Changing a nanobody's contacts with a CRM domain-containing protein

The target is a CRM domain-containing protein from Actinomycetota.
Target sequence: MAKGKAFKLIPQPLPTRMRSSLYREIVTEFIQSGMQSALVADTERKPATLVQGLRKVLKAQGHTDIKVVQRHSDVYLVKE
Starting nanobody sequence: QVQLAESGGGLVQPGGSLRLSCSASGGIFVIYEVGWYRQAPGKQRELVASIRINERGTTNYADSVKGRFTISRDNVEKRVYLEMNNLKPEDTAVYYCNAKGYKRDYWGQGTQVTVSS

Predicted starting complex, target first:
């Protein structure tokens, strides 16, 4: 970025509201895909945080046929 | 954004072994299959091995590598491996890690594997 004006990117965690938006997008993508199961890969968050966020979205949207399953450090969405 | 990175390539003599590794960085994404592809000079990119992300962990191998290559996934380390044994000159190629999602596939930059005397 060699321009006349420079700016700095300051690393910071995603705000809570943006995290909720990302989880909603992930759930929507899973549903639209028609997949029976898929891995939710998250390079930044602990599995427990991801599980809680995904379950919260599923509950809020009324998706009782989709479960969040954790196996060790892996988090899955599974359609039942 | 989300990036895949390969490692473990290099120069090896025929009959030798290499272990390729793939990791992800840069975000959150949904995938249903991970695998390895390769492309030799002048050839089309071809599937080498894949794992379906399901309860059974169904694997698929190209006929040319069956019995010599093993794909595996380590859910603790969040890595996908390709163990390559009894390597032959025809295995020489750039090897790419791939993860398949609904909206897009994710690809690494590739790692060169060269099997030569």
């Amino acid at each position: 970025m060699a321009k006349g004006k420079a700016f700095k990117l300051i690393p910071q965690p995603l705000p809570t509201r943006m995290r909720s938006s990302l989880y909603r997008e992930i759930v929507t993508e899973f549903i639209q895909s028609g997949m029976q199961s898929a891995l939710v890969a998250d390079t930044e968050r602990k599995p427990a945080t991801l599980v809680q966020g995904l379950r919260k979205v599923l509950k809020a949207q009324g998706h009782t046929d989709i479960k969040v399953v954790q196996r060790h450090s892996d988090v899955y969405l599974v359609k039942e | 954004q989300v990036q895949l990175a390969e490692s473990g390539g290099g120069l090896v003599q025929p009959g030798g072994s290499l272990r390729l590794s793939c990791s992800a960085s840069g975000g959150i994404f949904v995938i249903y299959e991970v695998g390895w592809y390769r492309q030799a000079p002048g050839k089309q990119r071809e599937l080498v091995a894949s794992i379906r992300i399901n309860e059974r962990g169904t694997t698929n191998y190209a006929d040319s590598v069956k019995g010599r290559f093993t794909i595996s996934r380590d859910n603790v380390e969040k890595r996908v491996y390709l163990e390559m044994n009894n390597l032959k000159p025809e295995d020489t190629a750039v090897y790419y890690c791939n993860a398949k999602g609904y909206k897009r596939d994710y690809w690494g930059q590739g790692t060169q594997v060269t099997v030569s005397s």
Every structure and every binding outcome below is computed from modeled complexes of the two proteins; none has been measured.

The first candidate makes one swap, isoleucine 31 to threonine, in CDR1 (residues are counted sequentially along each chain). The starting design has no dependable modeled pose, so the old side chain's contacts are unknown. Affinity for the target after isoleucine 31 to threonine: predicted to be improved. The swap is carried forward and this candidate becomes the reference. Thr31 now pairs backbone to backbone with the target's strand residue Leu39 and rests against it. With no earlier pose to compare, the contacts can't say why threonine does better.

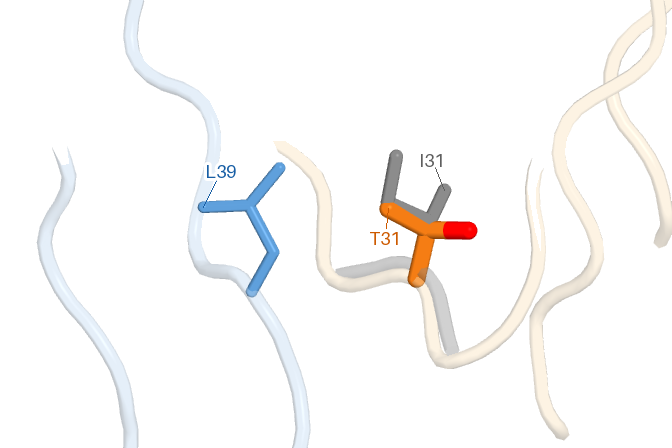
Isoleucine 31 to threonine in close-up, with the old side chain in gray, the new one in orange and the target's Leu39 in blue. Only one of the repeated predictions is pictured each time, with dashes for its possible hydrogen bonds; the text follows the consensus of the predictions, so the two can differ.

The next candidate pairs phenylalanine 29 to arginine with valine 30 to alanine, both in CDR1. In the reference, Phe29 pairs through its backbone with the target's Ala41 and covers it, while Val30 sits against Ile26 and Glu29 on a target helix. Modeling suggests that, upon this double swap, the binder loses much of its affinity for the target. The reference stands. No reliable pose comes back, and the two effects can't be separated; a charged arginine in place of a greasy ring is one likely problem.

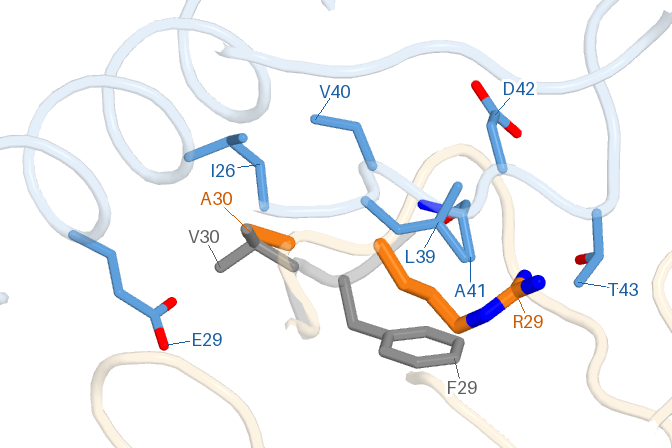
Valine 30 to alanine and phenylalanine 29 to arginine, laid onto the earlier design's pose, near the target's Ile26, Glu29 and Leu39 to Thr43.

Another pair follows: isoleucine 28 to leucine in CDR1 and tyrosine 102 to histidine in CDR3. Ile28 fills a pocket formed by the target's Leu22, Tyr23, Ile26, Val40 and Asp42. Tyr102 bonds through its backbone to the target's Glu29 and lies over Glu29, Gln32 and Ser33. By the model's reckoning, the double variant is a far weaker binder than the reference, which is kept. The new contacts are unresolved, so neither swap can be singled out for blame.

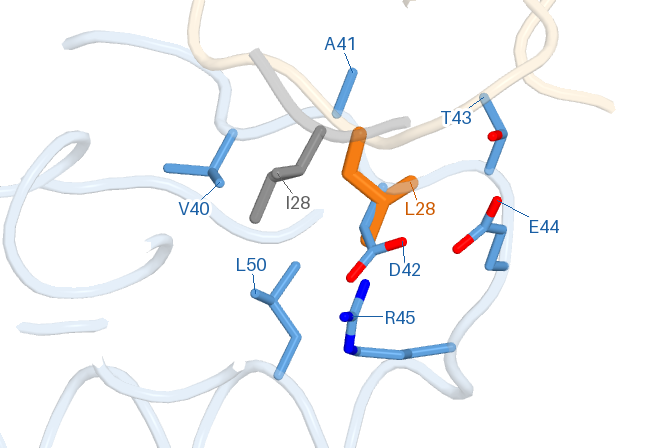
Isoleucine 28 to leucine, laid onto the earlier design's pose, with the target's Val40 to Arg45 and Leu50.

Phenylalanine 29 to leucine is tried alone. It replaces the ring covering the target's Ala41, at a position whose backbone also pairs with that residue. Affinity class for phenylalanine 29 to leucine: computed as compromised, though not drastically. The reference is unchanged. The model gives no trustworthy contacts for Leu29; the loss of aromatic surface may be the cost, since leucine is still hydrophobic.

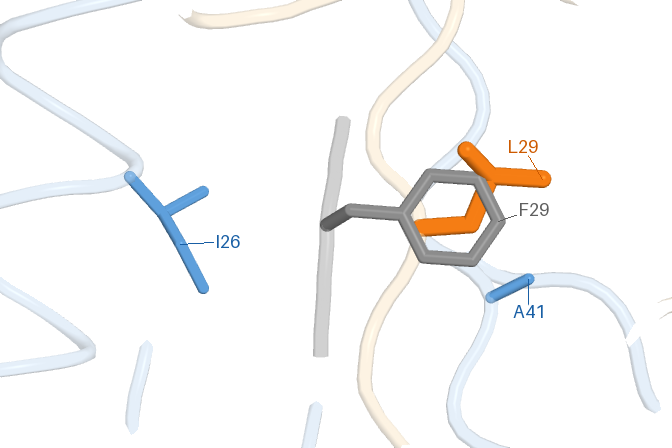
Phenylalanine 29 to leucine in close-up, with the target's Ile26 and Ala41.

The same position then takes a smaller side chain: phenylalanine 29 to valine, again replacing the ring over Ala41. Note: phenylalanine 29 to valine is expected to weaken the complex with the target severely. The reference stays. Valine's contacts can't be read with confidence, but it is smaller than leucine and its predicted penalty is larger, which suggests that bulk matters here.

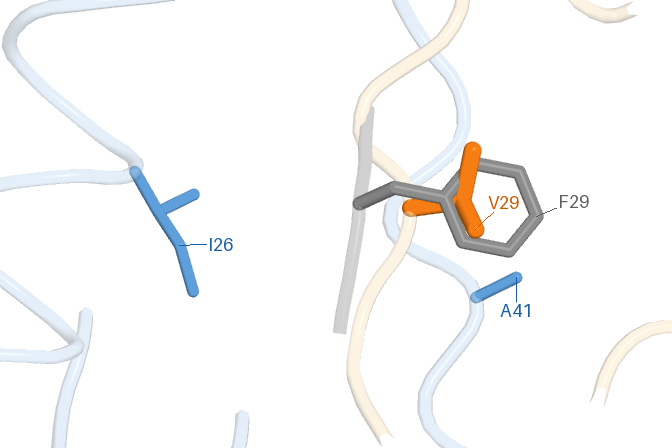
Phenylalanine 29 to valine in close-up, with the target's Ile26 and Ala41.

A candidate with two swaps combines tyrosine 32 to arginine in CDR1 with tyrosine 102 to phenylalanine in CDR3. Tyr32 rests on the target's loop residue Met35; Tyr102 has the helix contacts already described, with Glu29, Gln32 and Ser33. Affinity for the target after the two swaps: predicted to be reduced. Neither is kept. The pose is uncertain, but Arg32 puts a charge where an aromatic ring met a hydrophobic methionine, a plausible source of trouble. What Phe102 contributes stays hidden.

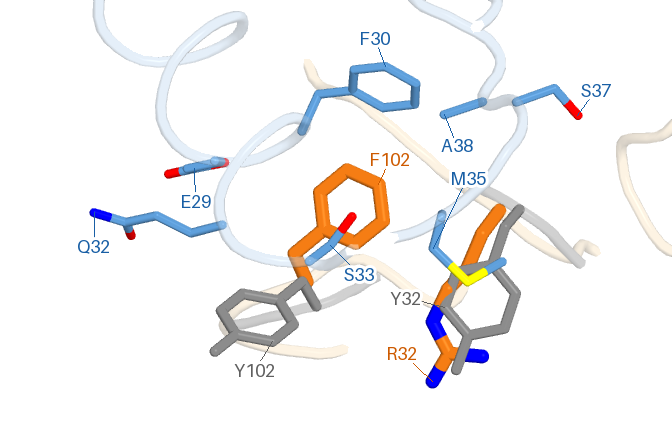
Tyrosine 102 to phenylalanine and tyrosine 32 to arginine, with the target's Glu29, Phe30, Gln32, Ser33, Met35, Ser37 and Ala38.

Glycine 26 to aspartate comes next, at the start of CDR1. Gly26 has no side chain to offer; its backbone bonds to the target's loop residue Thr43. Modeling suggests that, upon glycine 26 to aspartate, the binder loses a great deal of affinity for the target. The reference remains. No clear contacts emerge for Asp26, and the likely reason is simply that a side chain now occupies space where there was none.

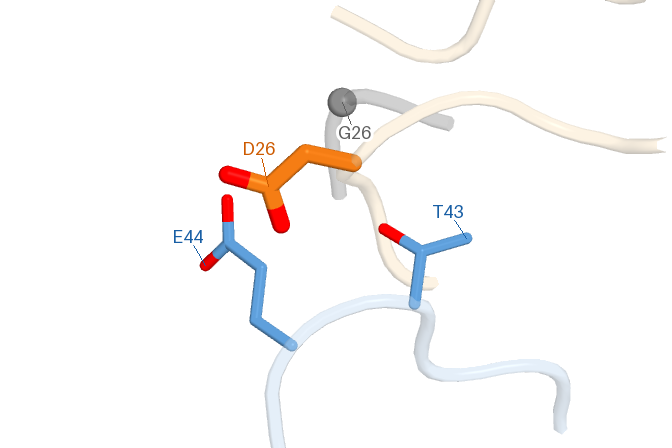
Glycine 26 to aspartate, laid onto the earlier design's pose, with the target's Thr43 and Glu44.

Valine 30 to histidine changes the CDR1 residue that sits against the target's Ile26 and Glu29. By the model's reckoning, the valine 30 to histidine variant is a much weaker binder than the reference, so Val30 stays. The new contacts are not resolved. Histidine is more polar than valine, which probably suits the hydrophobic Ile26 poorly.

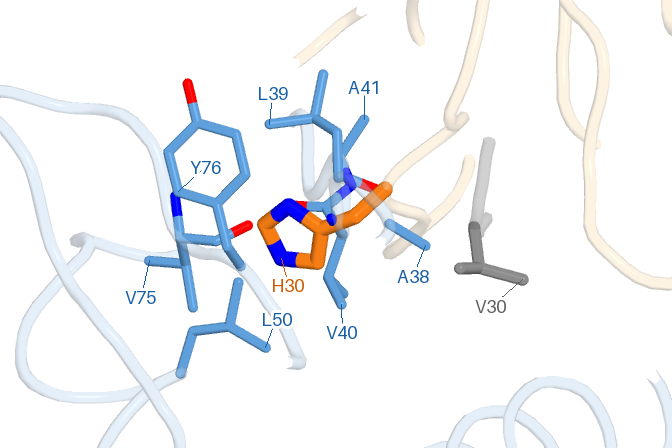
Valine 30 to histidine, laid onto the earlier design's pose, with the target's Ala38 to Ala41, Leu50, Val75 and Tyr76.

Valine 30 to tryptophan puts a large hydrophobic group at the same spot, again in place of the contacts with Ile26 and Glu29. Affinity class for valine 30 to tryptophan: computed as heavily compromised. The reference holds. Again the modeled placement is unreliable; since tryptophan is hydrophobic, its size is the likelier fault.

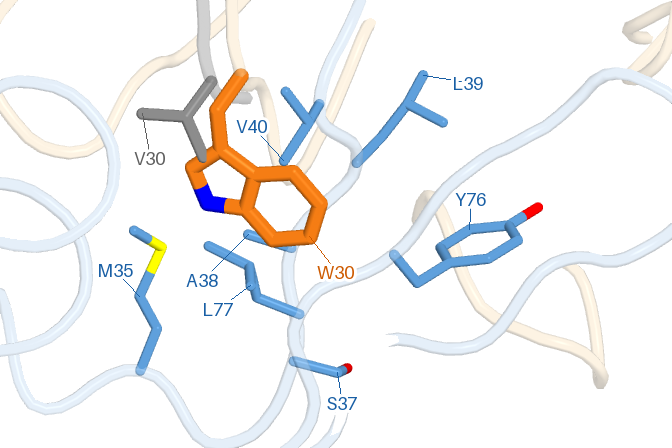
Valine 30 to tryptophan, laid onto the earlier design's pose, with the target's Met35, Ser37 to Val40, Tyr76 and Leu77.

Arginine returns at position 32, now with a different partner: tyrosine 32 to arginine plus tyrosine 102 to tryptophan. The contacts at stake are Tyr32 on the target's Met35 and Tyr102 on Glu29, Gln32 and Ser33. Note: this double swap is expected to weaken the complex with the target greatly. Both tyrosines stay. No firm contacts are available, but with Arg32 shared, tryptophan at 102 fares worse than phenylalanine did, perhaps because it is bulkier.

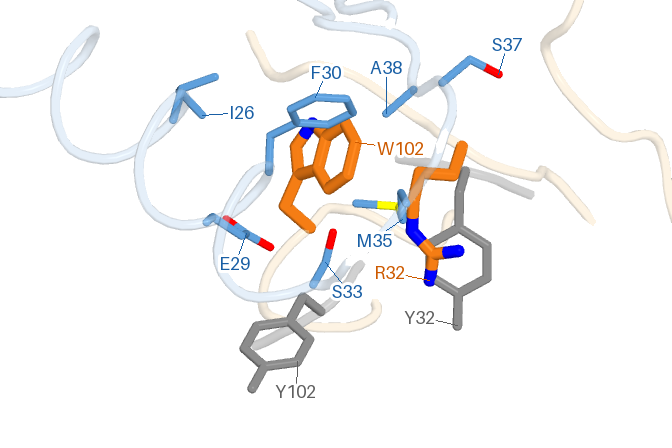
Tyrosine 102 to tryptophan and tyrosine 32 to arginine, laid onto the earlier design's pose, with the target's Ile26, Glu29, Phe30, Ser33, Met35, Ser37 and Ala38.

The next candidate joins glycine 26 to glutamine in CDR1 with glycine 101 to lysine in CDR3. Gly26 bonds through its backbone to the target's Thr43, while Gly101 makes only marginal contact with the target's Glu29. Affinity for the target after these swaps: predicted to be sharply reduced. The reference is retained. A lysine near Glu29 might have been expected to help by charge, yet no confident contact shows that it does, and the pair leaves the cause open.

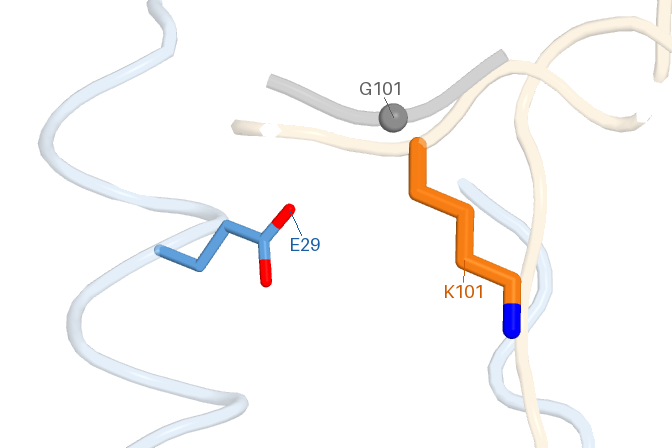
Glycine 101 to lysine, laid onto the earlier design's pose, with the target's Glu29.

Tyrosine 32 to valine removes the CDR1 ring from the target's Met35 without adding charge. Modeling suggests that, upon tyrosine 32 to valine, the binder loses affinity for the target by a wide margin. Tyr32 stays in the reference. Val32 has no dependable contacts, and its smaller, non-aromatic side chain probably covers Met35 less well.

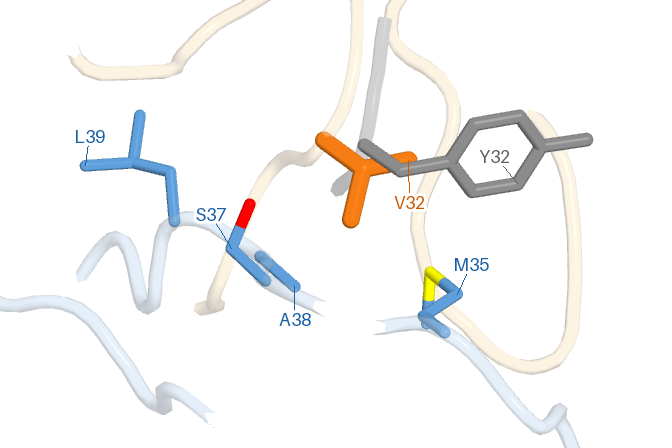
Tyrosine 32 to valine, laid onto the earlier design's pose, with the target's Met35, Ser37, Ala38 and Leu39.

Glycine 26 to tyrosine is combined with lysine 103 to phenylalanine in CDR3. Gly26 has its backbone bond to the target's Thr43; Lys103 bonds through its backbone to the target's Glu29 and lies along it. By the model's reckoning, this double variant is a far weaker binder than the reference, which stands. The pose gives no firm detail. Losing a positive charge beside Glu29 may hurt, but the bulk added at position 26 is an equal suspect.

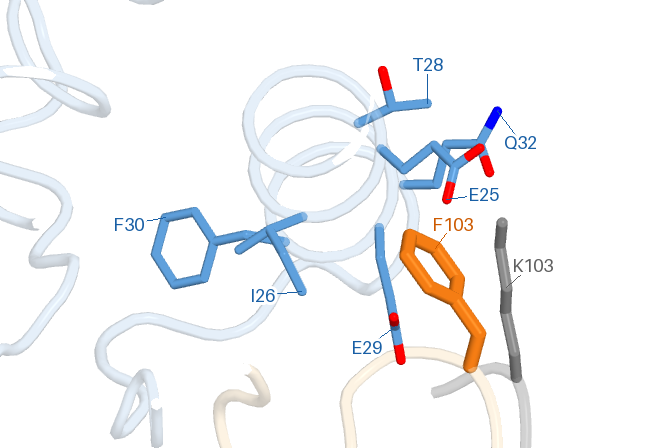
Lysine 103 to phenylalanine, laid onto the earlier design's pose, with the target's Glu25, Ile26, Thr28, Glu29, Phe30 and Gln32.

Two neighbors in CDR1 change together: valine 30 to leucine and tyrosine 32 to phenylalanine. Val30 touches the target's Ile26 and Glu29, and Tyr32 touches Met35. Affinity class for the pair: computed as improved. Both swaps are carried forward in a new reference. Leu30 keeps the old contacts and adds Phe30 and Ala38, while Phe32 still rests on Met35. The larger hydrophobic side chain at 30 plausibly helps, though this candidate alone can't divide the credit.

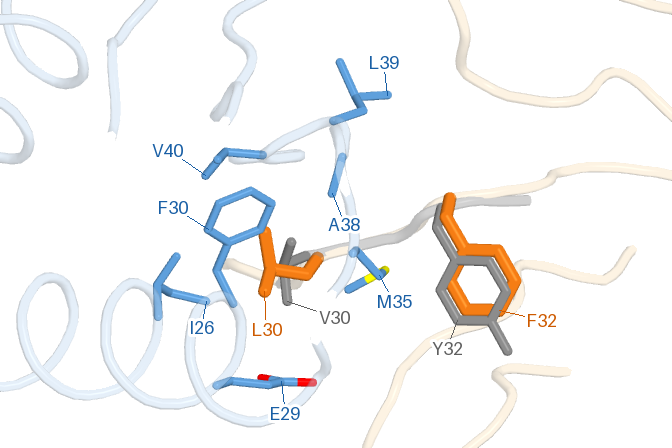
Valine 30 to leucine and tyrosine 32 to phenylalanine, with the target's Ile26, Glu29, Phe30, Met35, Ala38, Leu39 and Val40.

Leucine 30 to valine now reverses half of that pair, leaving Phe32 in place. At stake are Leu30's contacts with the target's Ile26, Glu29, Phe30 and Ala38. Note: leucine 30 to valine is expected to weaken the complex with the target severely. Leu30 stays. The valine's contacts are unclear, but the result isolates leucine's value beside Phe32, probably owing to its greater hydrophobic reach.

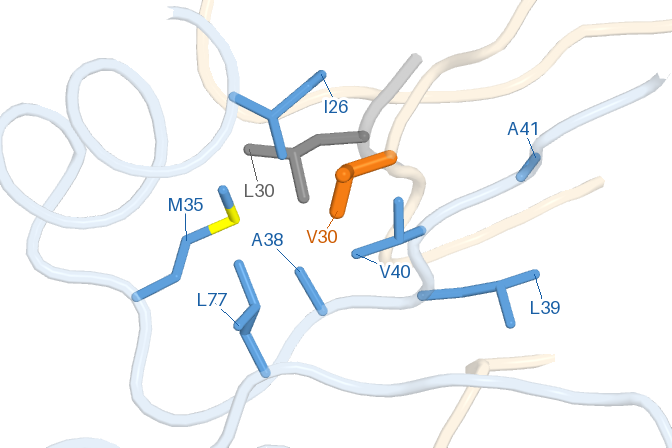
Leucine 30 to valine, laid onto the earlier design's pose, with the target's Ile26, Met35, Ala38 to Ala41 and Leu77.

Threonine 31 to leucine revisits the CDR1 residue that pairs backbone to backbone with the target's Leu39 and rests on it. Affinity for the target after threonine 31 to leucine: predicted to be about unchanged. The swap is not carried forward. Leu31 keeps both contacts, which may explain the tolerance. Elsewhere, Lys103 gains a salt bridge with the target's Glu29, but Ile53 loses contacts with Ser37, Ala38 and Tyr76.

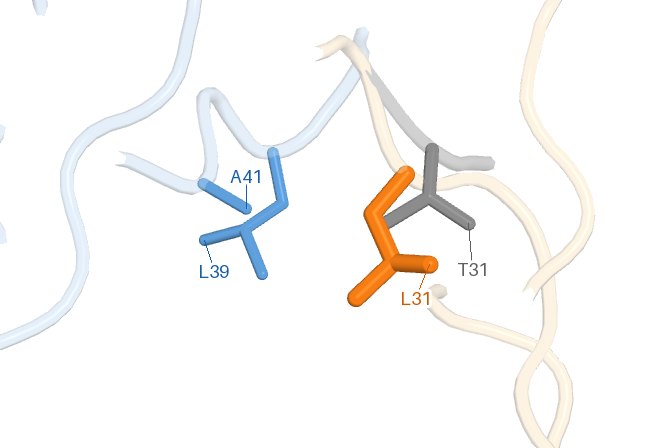
Threonine 31 to leucine in close-up, with the target's Leu39 and Ala41.

Isoleucine 53 to methionine moves to CDR2. In the reference, Ile53 bonds through its backbone to the target's Ser37 and sits on Ala38, Leu39 and Tyr76. Modeling suggests that, upon isoleucine 53 to methionine, the binder gains a large amount of affinity for the target. Met53 enters the reference. It keeps every contact except Tyr76, so the local contacts don't explain the gain. New ones nearby may: Glu55 forms a salt bridge with the target's Arg71, Val76 meets His72, and Lys78's side chain bonds to the backbone of Asp42.

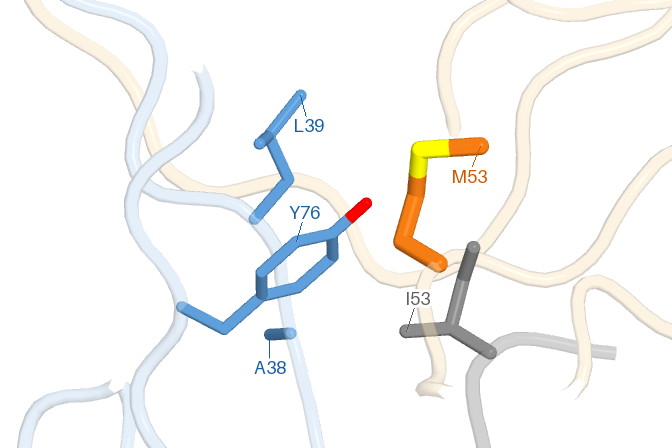
Isoleucine 53 to methionine in close-up, with the target's Ala38, Leu39 and Tyr76.

Leucine 30 to histidine tests a polar ring in place of the side chain that touches the target's Ile26, Glu29, Phe30 and Ala38. By the model's reckoning, the leucine 30 to histidine variant is a far weaker binder than the reference, and Leu30 remains. His30 has no reliable contacts; its polarity is a likely mismatch with these mostly hydrophobic neighbors.

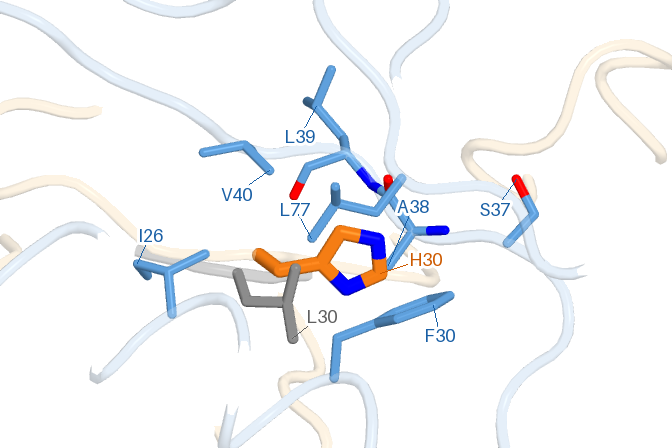
Leucine 30 to histidine, laid onto the earlier design's pose, with the target's Ile26, Phe30, Ser37 to Val40 and Leu77.

Leucine 30 to valine is repeated, this time with Met53 present, and puts the same four contacts at stake. Affinity class for leucine 30 to valine: computed as strongly compromised. The reference keeps Leu30. Here the contacts are readable: Val30 still touches the target's Ile26 and Glu29 but loses Phe30 and Ala38, as its shorter side chain would suggest.

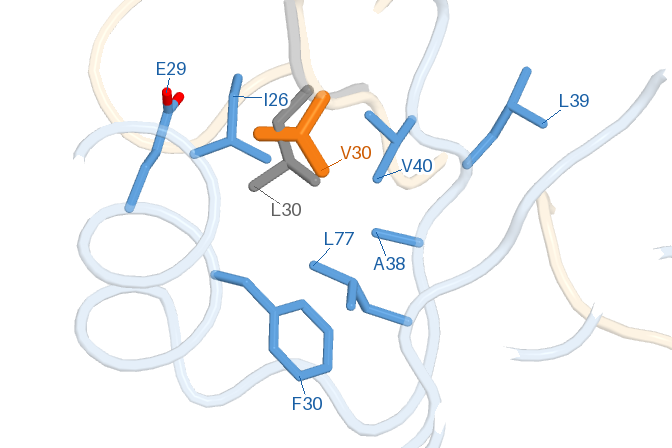
Leucine 30 to valine in close-up, with the target's Ile26, Glu29, Phe30, Ala38, Leu39, Val40 and Leu77.

The best design overall is therefore the reference with Leu30, Thr31, Phe32 and Met53, predicted to bind far more strongly than the starting nanobody.
Final nanobody sequence: QVQLAESGGGLVQPGGSLRLSCSASGGIFLTFEVGWYRQAPGKQRELVASIRMNERGTTNYADSVKGRFTISRDNVEKRVYLEMNNLKPEDTAVYYCNAKGYKRDYWGQGTQVTVSS

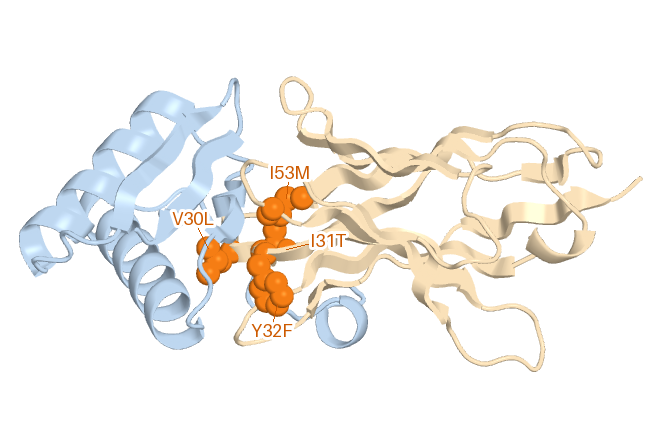
The whole final complex, with the target in pale blue, the binder in pale orange and the side chains at positions 30, 31, 32 and 53 as orange spheres.

For this target, the predictions favor a CDR1 that pairs with the strand around Leu39 and Ala41 while pressing hydrophobic side chains against the neighboring helix. Position 30 wants leucine: valine falls short, histidine fails in two backgrounds, and tryptophan appears too large. Position 29 favors phenylalanine over leucine, and leucine over valine. Position 32 favors an aromatic ring on Met35; phenylalanine serves, though its advantage over tyrosine is never isolated. Position 31 accepts threonine or leucine. Position 26 is best left as glycine, since aspartate alone is costly and both larger replacements failed in pairs.

In CDR2, methionine is favored at 53, alongside Glu55 facing Arg71. In CDR3, Tyr102 and Lys103 meet Glu29 and are best kept, although their replacements were only tried with other swaps; the same doubt covers Ile28 in its hydrophobic pocket. The framework residues Arg73, Asn75, Val76 and Lys78 also touch the target in the final model, but none was varied, so their importance remains open.